How can an antibody grip a surface that mixes acidic and basic side chains with small nonpolar patches? Charged groups give up water only at a cost, so a binder must offer them partners while fitting closely around them. That is the problem at this site of helices, loops and short stretches of strand on an N-acetyltransferase domain-containing protein from Actinomycetota. All structures and binding effects here are computed, not measured, and may be mistaken.

Target: MLTLRSTYLTGIFLENARTARVEDSNELEKLASKANEEMIQKRGGPTLDLLNPYYGDLPLMFSEAFESEDSEVVVGTIDEVIVGFGIAEIYELQDGAPHASIRSLYVEEEARSVGVGEVMMGALLDWAAERKAMAIDAVALPGDRQTKNFYETHGLVARAITVQRNLH

Starting antibody Fv: VH: EVKLVESGGGLVKPGGSLKLSCAASGFTFDDYMMSWVRQSPEKRLEWVAEVTRRKGVTYYPDTVTGRFTISRDNAKNILYLEMSSLRSEDTAMYYCTRISLMPNYTFAIDYWGQGTLVTVSA VL: DILLTQSPASLSASVGETVTITCRASENIYNNLAWYQQKQGKSPQLLVYNANNLEEGVPSRFSGSGSDTQFSLKINTLQPEDFGTYYCQHDSYKSRTFGGGTKLEIK

Backbone model:
């Protein structure tokens, strides 16, 4: 089925991704807060939020990511307006092999389905390759079919499933 | 037009030090990884240093680790190679190289400078 | 470290002939192999990346093939400007490695 894209009708819709700058911090904190609000509504989200070492301190999360050689923060834009962000980190396996992990990948609801997620994912993959990562991983919550399908479209497959029961 | 122009080569005694420079133009310098590759008198090519685009993460082979330091000045579009504890086997033509990301997340050297000669001899 | 072994070390051929140069890797490197051409007195230039993709501007008489541990560069209908030295190259998280080179001379 052919769908007209906004670029065909208006000629002005330009999605892009770039490395985030310190000047982006206010927008990044707003987007990350929105991302957390969406996440905690999903099954497993409240626990994942509390496992975050930066719980309750988004400014610290970003300031440490900007300073770390092993972290990359990207922004996704439409016509130079920031509408999404992503964070990836490098870690090493016991044999020294570098792997990348996507810590966050979020696009504002109103900006979804126009390719911003794809360009941000491309930027994170480029960075992971530059850092010589042998693999890239991410976490998708079980109720978040859109995120799981997005990662599967980019070749990520499930490797482990975390299961939980309450004891009280 | 992409240009990479090396300088700073010359004759140096064993144990000595030398700093090479590479002036880059014709492209957005901080969008590319950069490296140094040397060619021995026997025409063998050896990669000797690499630096990432923005945060300056560096990589070296064992043959030069601890003796060579790559760095970049993204404001001036200059790549550097500081060499110390030089040995006769470091005698080579030193090329500044630009590394481009290729499809399937691999890399290749798409531009080489003209080279600068380093001779280590008593 | 991964070793790349090129053969032959040198090769003589006439204009118009077809030649093949090989590169063997000591470990599986999938398709992560590039080919470079160095003409006498010049810097190397990229010919092929990812084993079989021609760099922009490279004539179609060049072709790369192979995967995993065995790779080839084929030059159909040699031209006078094709004489020089050819190097294969691989990169990994451990190192960037070049083959020893193949010198192609006019017969």
């Amino acid at each position: 089925m052919l769908t007209l894209r906004s670029t065909y009708l208006t000629g002005i819709f330009l999605e892009n991704a770039r490395t985030a700058r310190v000047e982006d911090s206010n927008e990044l904190e707003k987007l990350a807060s929105k991302a957390n609000e969406e996440m905690i509504q999903k099954r497993g989200g409240p626990t994942l939020d509390l496992l975050n070492p930066y719980y309750g301190d988004l400014p610290l999360m970003f300031s440490e990511a900007f300073e770390s050689e092993d972290s990359e923060v990207v922004v996704g834009t439409i016509d130079e307006v920031i509408v999404g962000f992503g964070i990836a980190e490098i870690y090493e396996l016991q044999d020294g092999a570098p792997h990348a992990s996507i810590r966050s990948l979020y696009v504002e609801e109103e900006a979804r389905s126009v390719g911003v997620g794809e360009v941000m994912m491309g930027a994170l993959l480029d960075w992971a390759a530059e850092r010589k990562a042998m693999a890239i991983d991410a976490v998708a919550l079980p109720g978040d079919r859109q995120t799981k399908n997005f990662y599967e479209t980019h070749g990520l497959v499930a490797r482990a499933i975390t299961v939980q029961r309450n004891l009280h | 037009e992409v240009k990479l122009v090396e300088s700073g080569g010359g004759l140096v005694k064993p144990g000595g030090s030398l700093k090479l420079s590479c002036a880059a133009s014709g492209f957005t310098f901080d969008d590319y990884m950069m490296s140094w590759v040397r060619q021995s008198p026997e025409k063998r090519l050896e990669w000797v240093a690499e630096v990432t685009r923005r945060k300056g993460v560096t990589y070296y082979p064992d043959t030069v680790t601890g003796r060579f330091t790559i760095s970049r000045d993204n404001a001036k579009n200059i790549l550097y190679l500081e060499m110390s504890s030089l040995r006769s086997e470091d005698t080579a033509m030193y090329y500044c190289t630009r590394i481009s990301l290729m499809p399937n997340y691999t890399f290749a050297i798409d531009y080489w400078g003209q080279g600068t000669l380093v001779t280590v001899s008593a | 470290d991964i070793l790349l072994t090129q053969s032959p070390a040198s090769l003589s051929a006439s204009v118009g002939e077809t030649v093949t140069i090989t590169c063997r890797a000591s470990e599986n490197i999938y398709n992560n192999l590039a080919w470079y051409q160095q003409k006498q007195g010049k810097s190397p230039q990229l010919l092929v990346y990812n084993a079989n993709n021609l760099e922009e501007g490279v004539p179609s008489r060049f072709s790369g093939s192979g995967s995993d541990t065995q790779f080839s560069l084929k030059i159909n209908t040699l031209q006078p400007e094709d004489f020089g030295t050819y190097y294969c190259q691989h990169d990994s998280y451990k190192s960037r490695t070049f083959g020893g080179g193949t010198k192609l001379e006019i017969k």

HC and LC mark the binder's heavy and light chains, each numbered sequentially. Every candidate is built from, and compared with, the incumbent, the best design so far.

## Candidate 1

HC R53, in CDR-H2, meets target E130 through a salt bridge, packing and a backbone hydrogen bond. Does HC R53G push predicted affinity up or down?

Result: Down. Glycine keeps no lasting contact with the target, probably because it offers the glutamate neither charge nor a side chain to lean on.

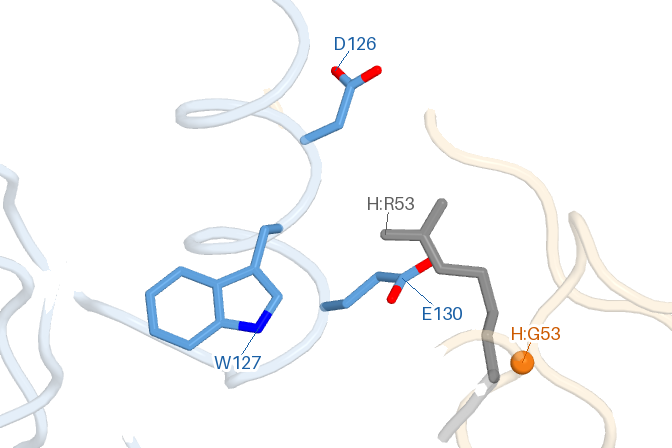
HC R53G near target D126, W127 and E130, with the old side chain gray, the new orange and target residues blue. In every panel, a dashed line is a polar contact in that particular model; only those that persist from model to model count as bonds in the text.

## Candidate 2

HC E50 forms a salt bridge with target K132, while LC R96 puts a like charge near that lysine. Is HC E50N/LC R96L expected to hurt binding?

Result: Yes, severely, and the model finds no reliable binding arrangement. Losing the lysine's acidic partner may contribute, but the two substitutions cannot be separated.

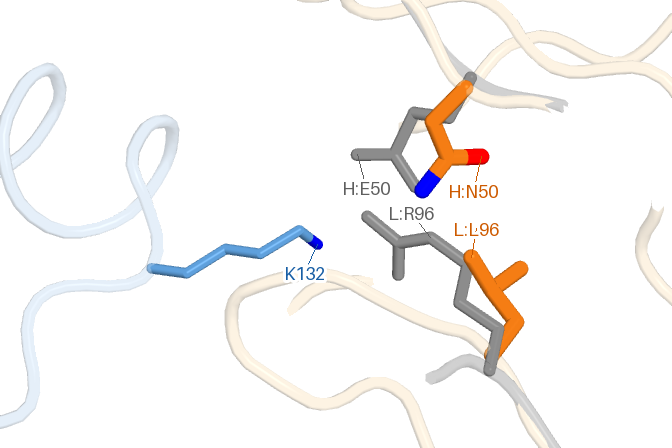
HC E50N/LC R96L overlaid on the incumbent's pose, beside target K132.

## Candidate 3

LC Y93, in CDR-L3, rests on target A97, P98, K132 and M134. True or false: LC Y93K is predicted to bind less tightly than the incumbent.

Result: False; binding is roughly equal. The lysine only grazes target K132, but HC K55 and Y59 gain hydrogen bonds to the target backbone, which may offset the lost packing. The incumbent stays.

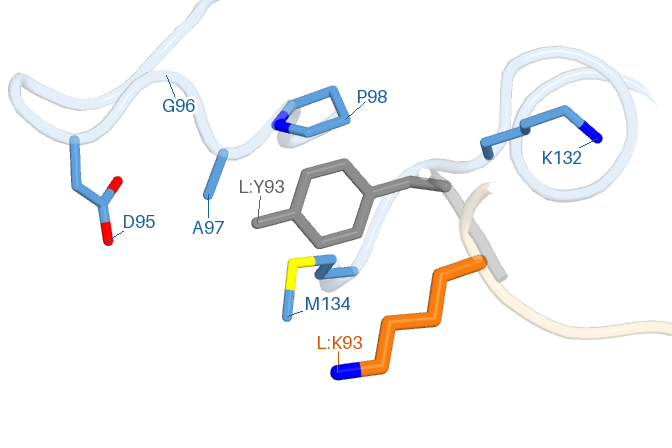
LC Y93K beside target A97, P98, K132 and M134.

## Candidate 4

HC L101, in CDR-H3, lies against target D126. Which way does HC L101I move computed affinity?

Result: Neither way, it seems. Isoleucine makes the same contact, as is reasonable for a side chain of equal size and similar chemistry. Leucine is kept.

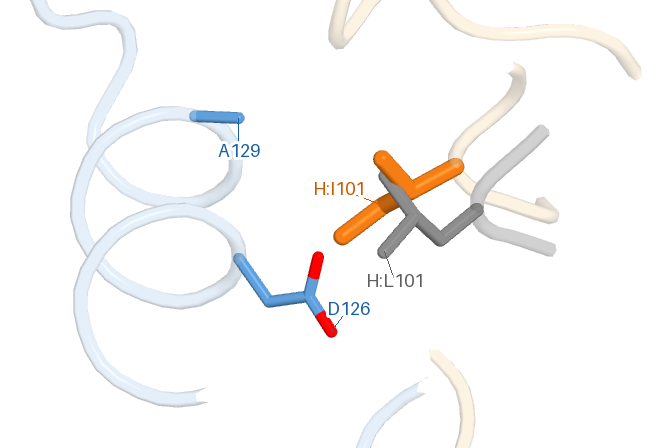
HC L101I near target D126 and A129.

## Candidate 5

LC D91, in CDR-L3, has no persistent target contact. Would LC D91H harm modelled binding?

Result: Yes, binding suffers. Histidine makes no lasting contact either, but nearby LC Y93 leaves target A97 and P98 and gains a backbone hydrogen bond with K132. The effect may be indirect, through loop shape or the loss of negative charge near that lysine.

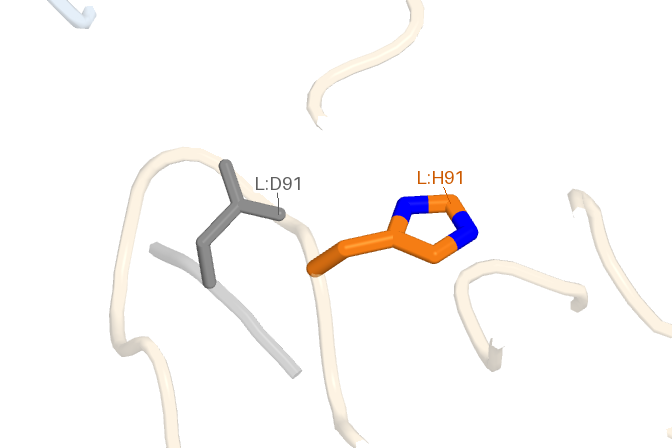
LC D91H, with no target residue close enough to draw.

## Candidate 6

HC T52, in CDR-H2, sits against target E130. True or false: HC T52R binds less tightly in the prediction.

Result: True, by a wide margin, and no dependable pose emerges. Although arginine could pair with a glutamate, this position probably lacks room for it, and target R131 and K132 bring like charges close.

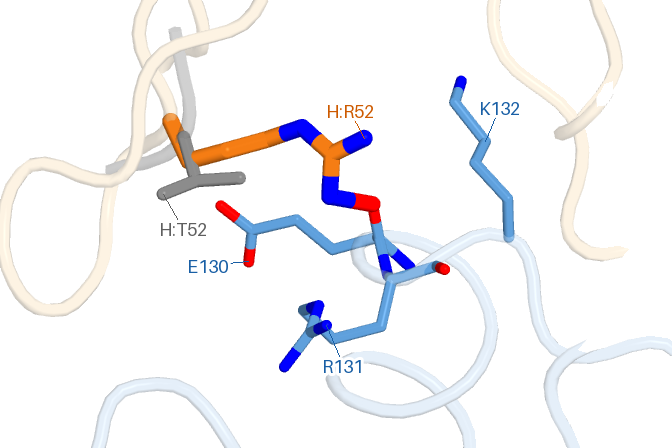
HC T52R with target E130, R131 and K132.

## Candidate 7

LC Y93 covers target A97, P98, K132 and M134, and LC R96 holds its positive charge near K132. Does LC Y93W/R96W raise or lower predicted affinity?

Result: It raises it, and this becomes the incumbent. LC W93 keeps the tyrosine's contacts and adds target G96, LC W96 just brushes K132, and HC F107 loses touch with E130. Broader packing and relief of repulsion are both plausible, but neither substitution can be credited alone.

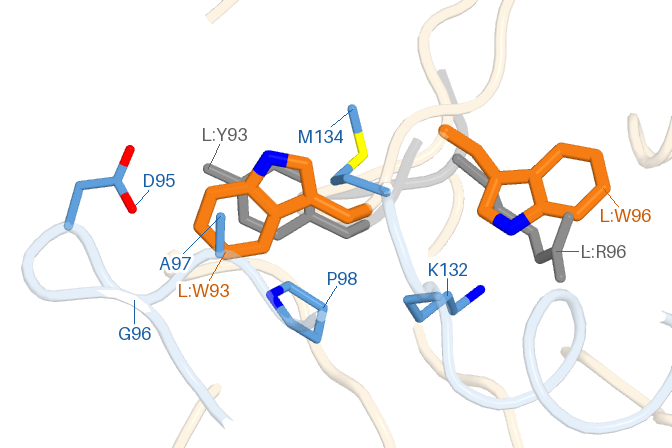
LC Y93W/R96W with target G96, A97, P98, K132 and M134.

## Candidate 8

HC D31, in CDR-H1, makes no regular contact with the target. Is HC D31T expected to cost any binding?

Result: No, it is essentially neutral. Threonine also stays clear, suggesting that this position lies outside the working interface. Aspartate is retained.

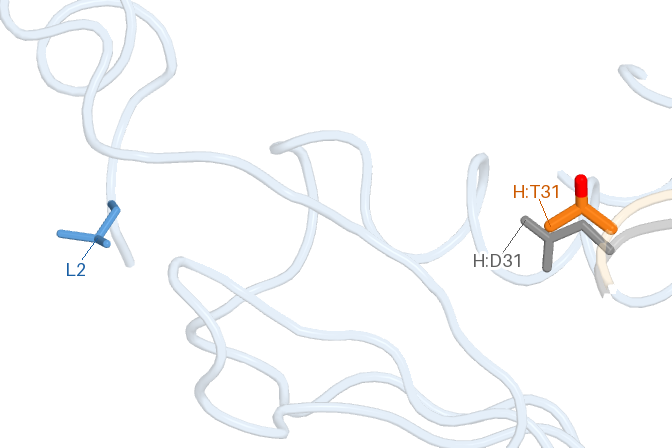
HC D31T near target L2.

## Candidate 9

HC K55, in CDR-H2, hydrogen-bonds to the backbone of target S68 and S71 and lies along S68 and E69. True or false: HC K55L weakens computed binding.

Result: True, and greatly. Leucine only skims target S68 and E69. The lysine's amino group probably anchors this edge by donating hydrogen bonds to backbone carbonyls, which a hydrocarbon cannot do.

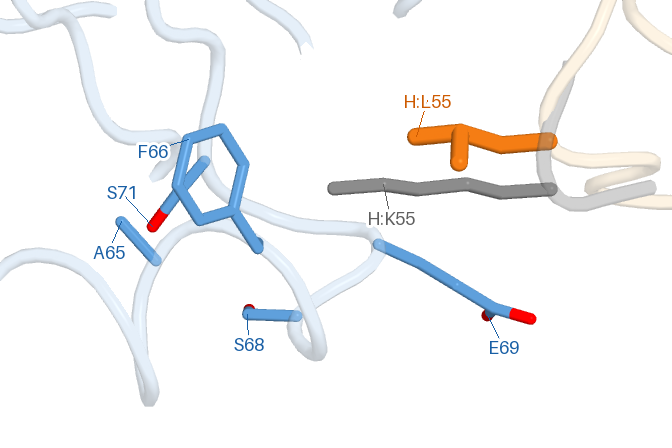
HC K55L among target A65, F66, S68, E69 and S71.

## Candidate 10

HC F107, in CDR-H3, presses on target A129. Would you expect HC F107L to send modelled affinity up or down?

Result: Up, and it is carried forward. Leucine keeps the contact, while HC Y105 shifts from target A129 to D126. A smaller nonpolar side chain may let the loop settle more comfortably on the helix.

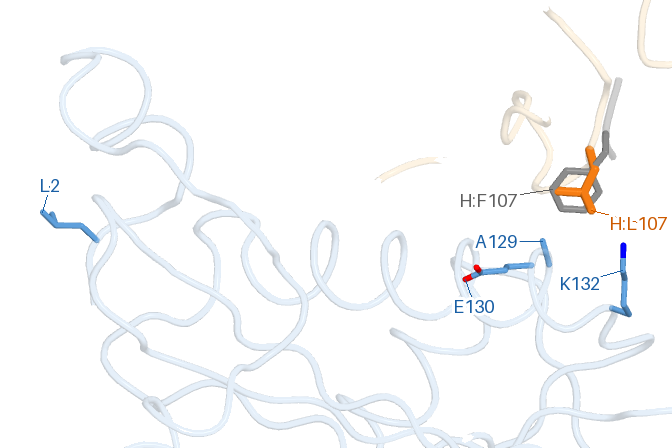
HC F107L with target A129, E130 and K132.

## Candidate 11

HC V57, in CDR-H2, touches target E69 and R131. Does HC V57I hurt predicted binding?

Result: Yes, it weakens. Isoleucine keeps both contacts and HC R54 gains a salt bridge to target E72, but HC K55 loses its hydrogen bonds to the backbone of target A65 and F66. The extra carbon may nudge that lysine out of place.

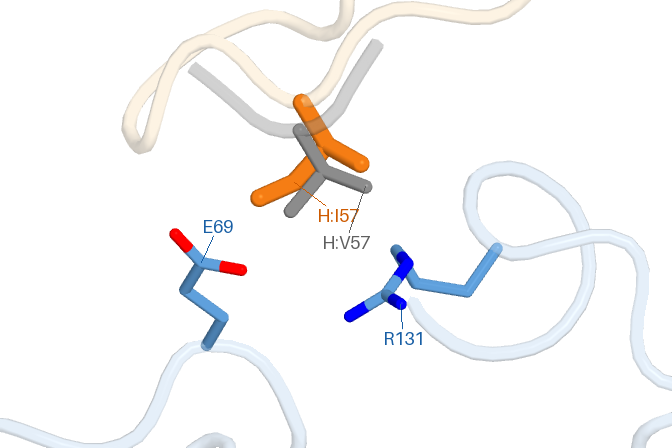
HC V57I beside target E69 and R131.

## Candidate 12

HC Y59 hydrogen-bonds to target R131, including its backbone, and rests on K132; HC L101 touches target D126. True or false: HC Y59F/L101Y is predicted to bind less tightly.

Result: True, much less. HC F59 still rests on target K132 but loses the hydrogen bonds. HC Y101 keeps D126 and adds packing and a hydrogen bond with E130, and new salt bridges form elsewhere. The missing hydroxyl at 59 or crowding at 101 could be responsible.

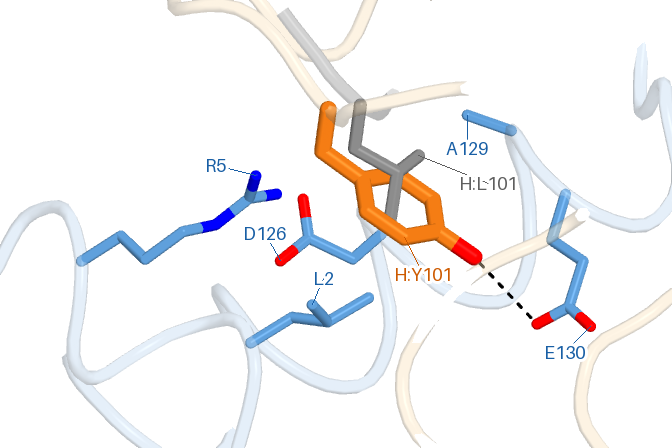
The HC L101Y part of the pair, near target D126, A129 and E130.

## Candidate 13

HC T52 lies against target E130. Is computed affinity higher or lower with HC T52I?

Result: Lower, even though isoleucine touches both target E130 and R131, and HC R54 picks up a salt bridge to target E72. Together with the arginine result, this suggests a tight space that suits a small polar residue.

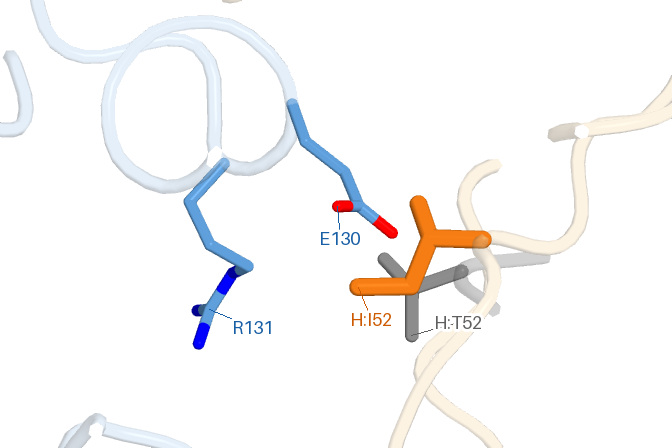
HC T52I with target E130 and R131.

## Candidate 14

HC E50 pairs its charge with target K132. Would HC E50Q damage modelled binding?

Result: No, it changes little, and glutamate stays. Glutamine hydrogen-bonds to the lysine, which gains a salt bridge with LC D91 and loses contact with LC W93. The charge at 50 therefore seems dispensable here, perhaps because glutamine keeps the reach that asparagine lacks and another acid steps in.

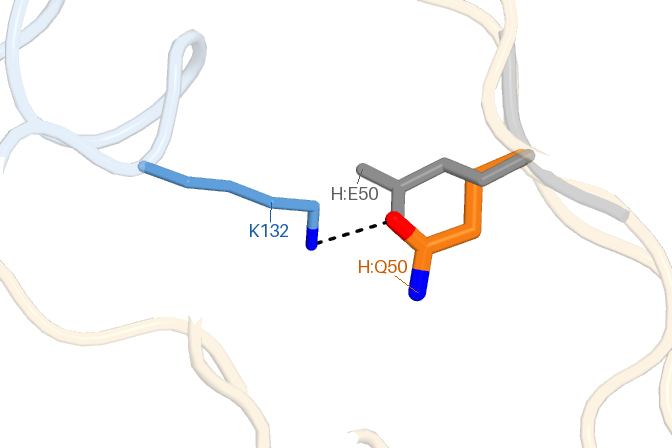
HC E50Q beside target K132.

## Candidate 15

HC L101 still contacts target D126, now in a design carrying LC W93, LC W96 and HC L107. True or false: HC L101I lowers predicted affinity in this setting.

Result: False; it binds more tightly and becomes the incumbent. Isoleucine again touches target D126, and HC K55 loses a hydrogen bond to the backbone of target F66, so the contacts do not explain the gain. The substitution was neutral earlier, so its value may depend on its neighbors.

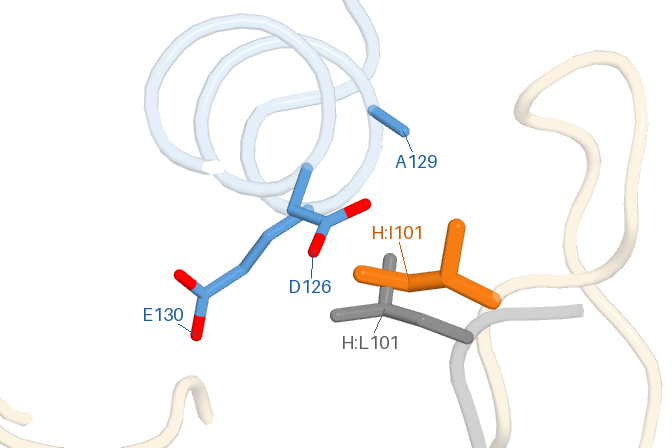
HC L101I near target D126, A129 and E130.

## Candidate 16

HC R53 holds target E130 by a salt bridge, packing and a backbone hydrogen bond, and HC L107 sits on target A129. Which direction does HC R53L/L107I take expected affinity?

Result: Down. HC L53 loses only the salt bridge, while HC I107 makes glancing contact with target A129 and K132. New contacts from HC R54 to target E72, W127 and E130 apparently do not compensate. The lost charge fits the glycine result, but looser packing at 107 could also contribute.

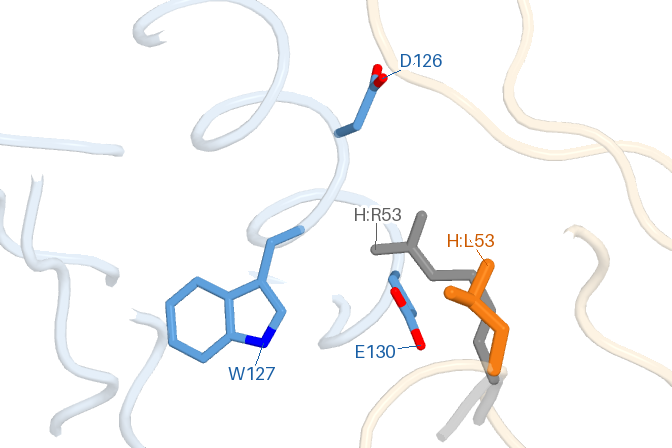
The HC R53L part of the pair, near target D126, W127 and E130.

## Candidate 17

HC I101 leans on target D126. Does HC I101H hurt binding in the model?

Result: Yes, binding declines. Histidine keeps the contact and adds a hydrogen bond to the backbone of target D126, while HC Y105 reaches target G122. As with the earlier tyrosine, a polar ring may fit here less well than a branched aliphatic side chain.

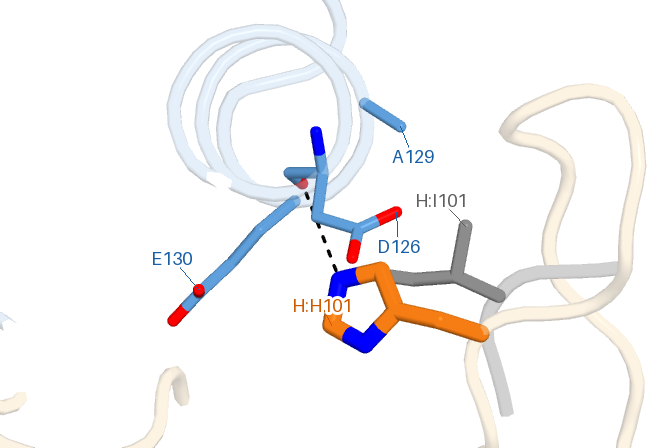
HC I101H near target D126, A129 and E130.

## What the target asks for

The best design overall is candidate 15, carrying HC L101I/F107L and LC Y93W/R96W. It is predicted to bind far better than the start, with a confidently modelled interface.

Final sequence: VH: EVKLVESGGGLVKPGGSLKLSCAASGFTFDDYMMSWVRQSPEKRLEWVAEVTRRKGVTYYPDTVTGRFTISRDNAKNILYLEMSSLRSEDTAMYYCTRISIMPNYTLAIDYWGQGTLVTVSA VL: DILLTQSPASLSASVGETVTITCRASENIYNNLAWYQQKQGKSPQLLVYNANNLEEGVPSRFSGSGSDTQFSLKINTLQPEDFGTYYCQHDSWKSWTFGGGTKLEIK

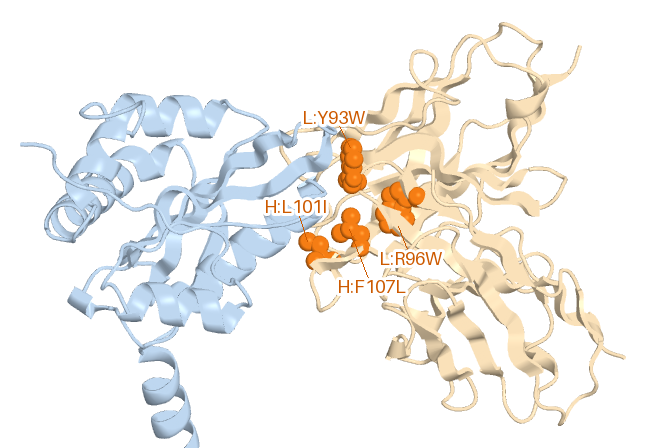
The final complex, with the target pale blue, the binder pale orange and side chains changed from the start as orange spheres.

The predictions favor a polar CDR-H2: HC R53 pairing with target E130, a small HC T52 beside it, and HC K55 donating hydrogen bonds to the backbone of target A65, S68 and S71. HC V57 is best left compact, and HC Y59 probably benefits from its hydroxyl at target R131. Target K132 suits a polar partner with reach at HC 50, either glutamate or glutamine.

Along the helix at target D126 and A129, the predictions prefer medium-sized aliphatic side chains, HC I101 and L107. In CDR-L3 they favor LC W93 and W96 as a pair, covering target G96, A97, P98 and M134 and removing a positive charge near K132, with LC D91 retained.

They discourage added bulk at HC 52 and 57, polar rings at HC 101, and removing the positive charge at HC 53 or 55. Extra contacts alone are a poor guide, since several candidates gain hydrogen bonds or salt bridges yet are predicted to bind less tightly.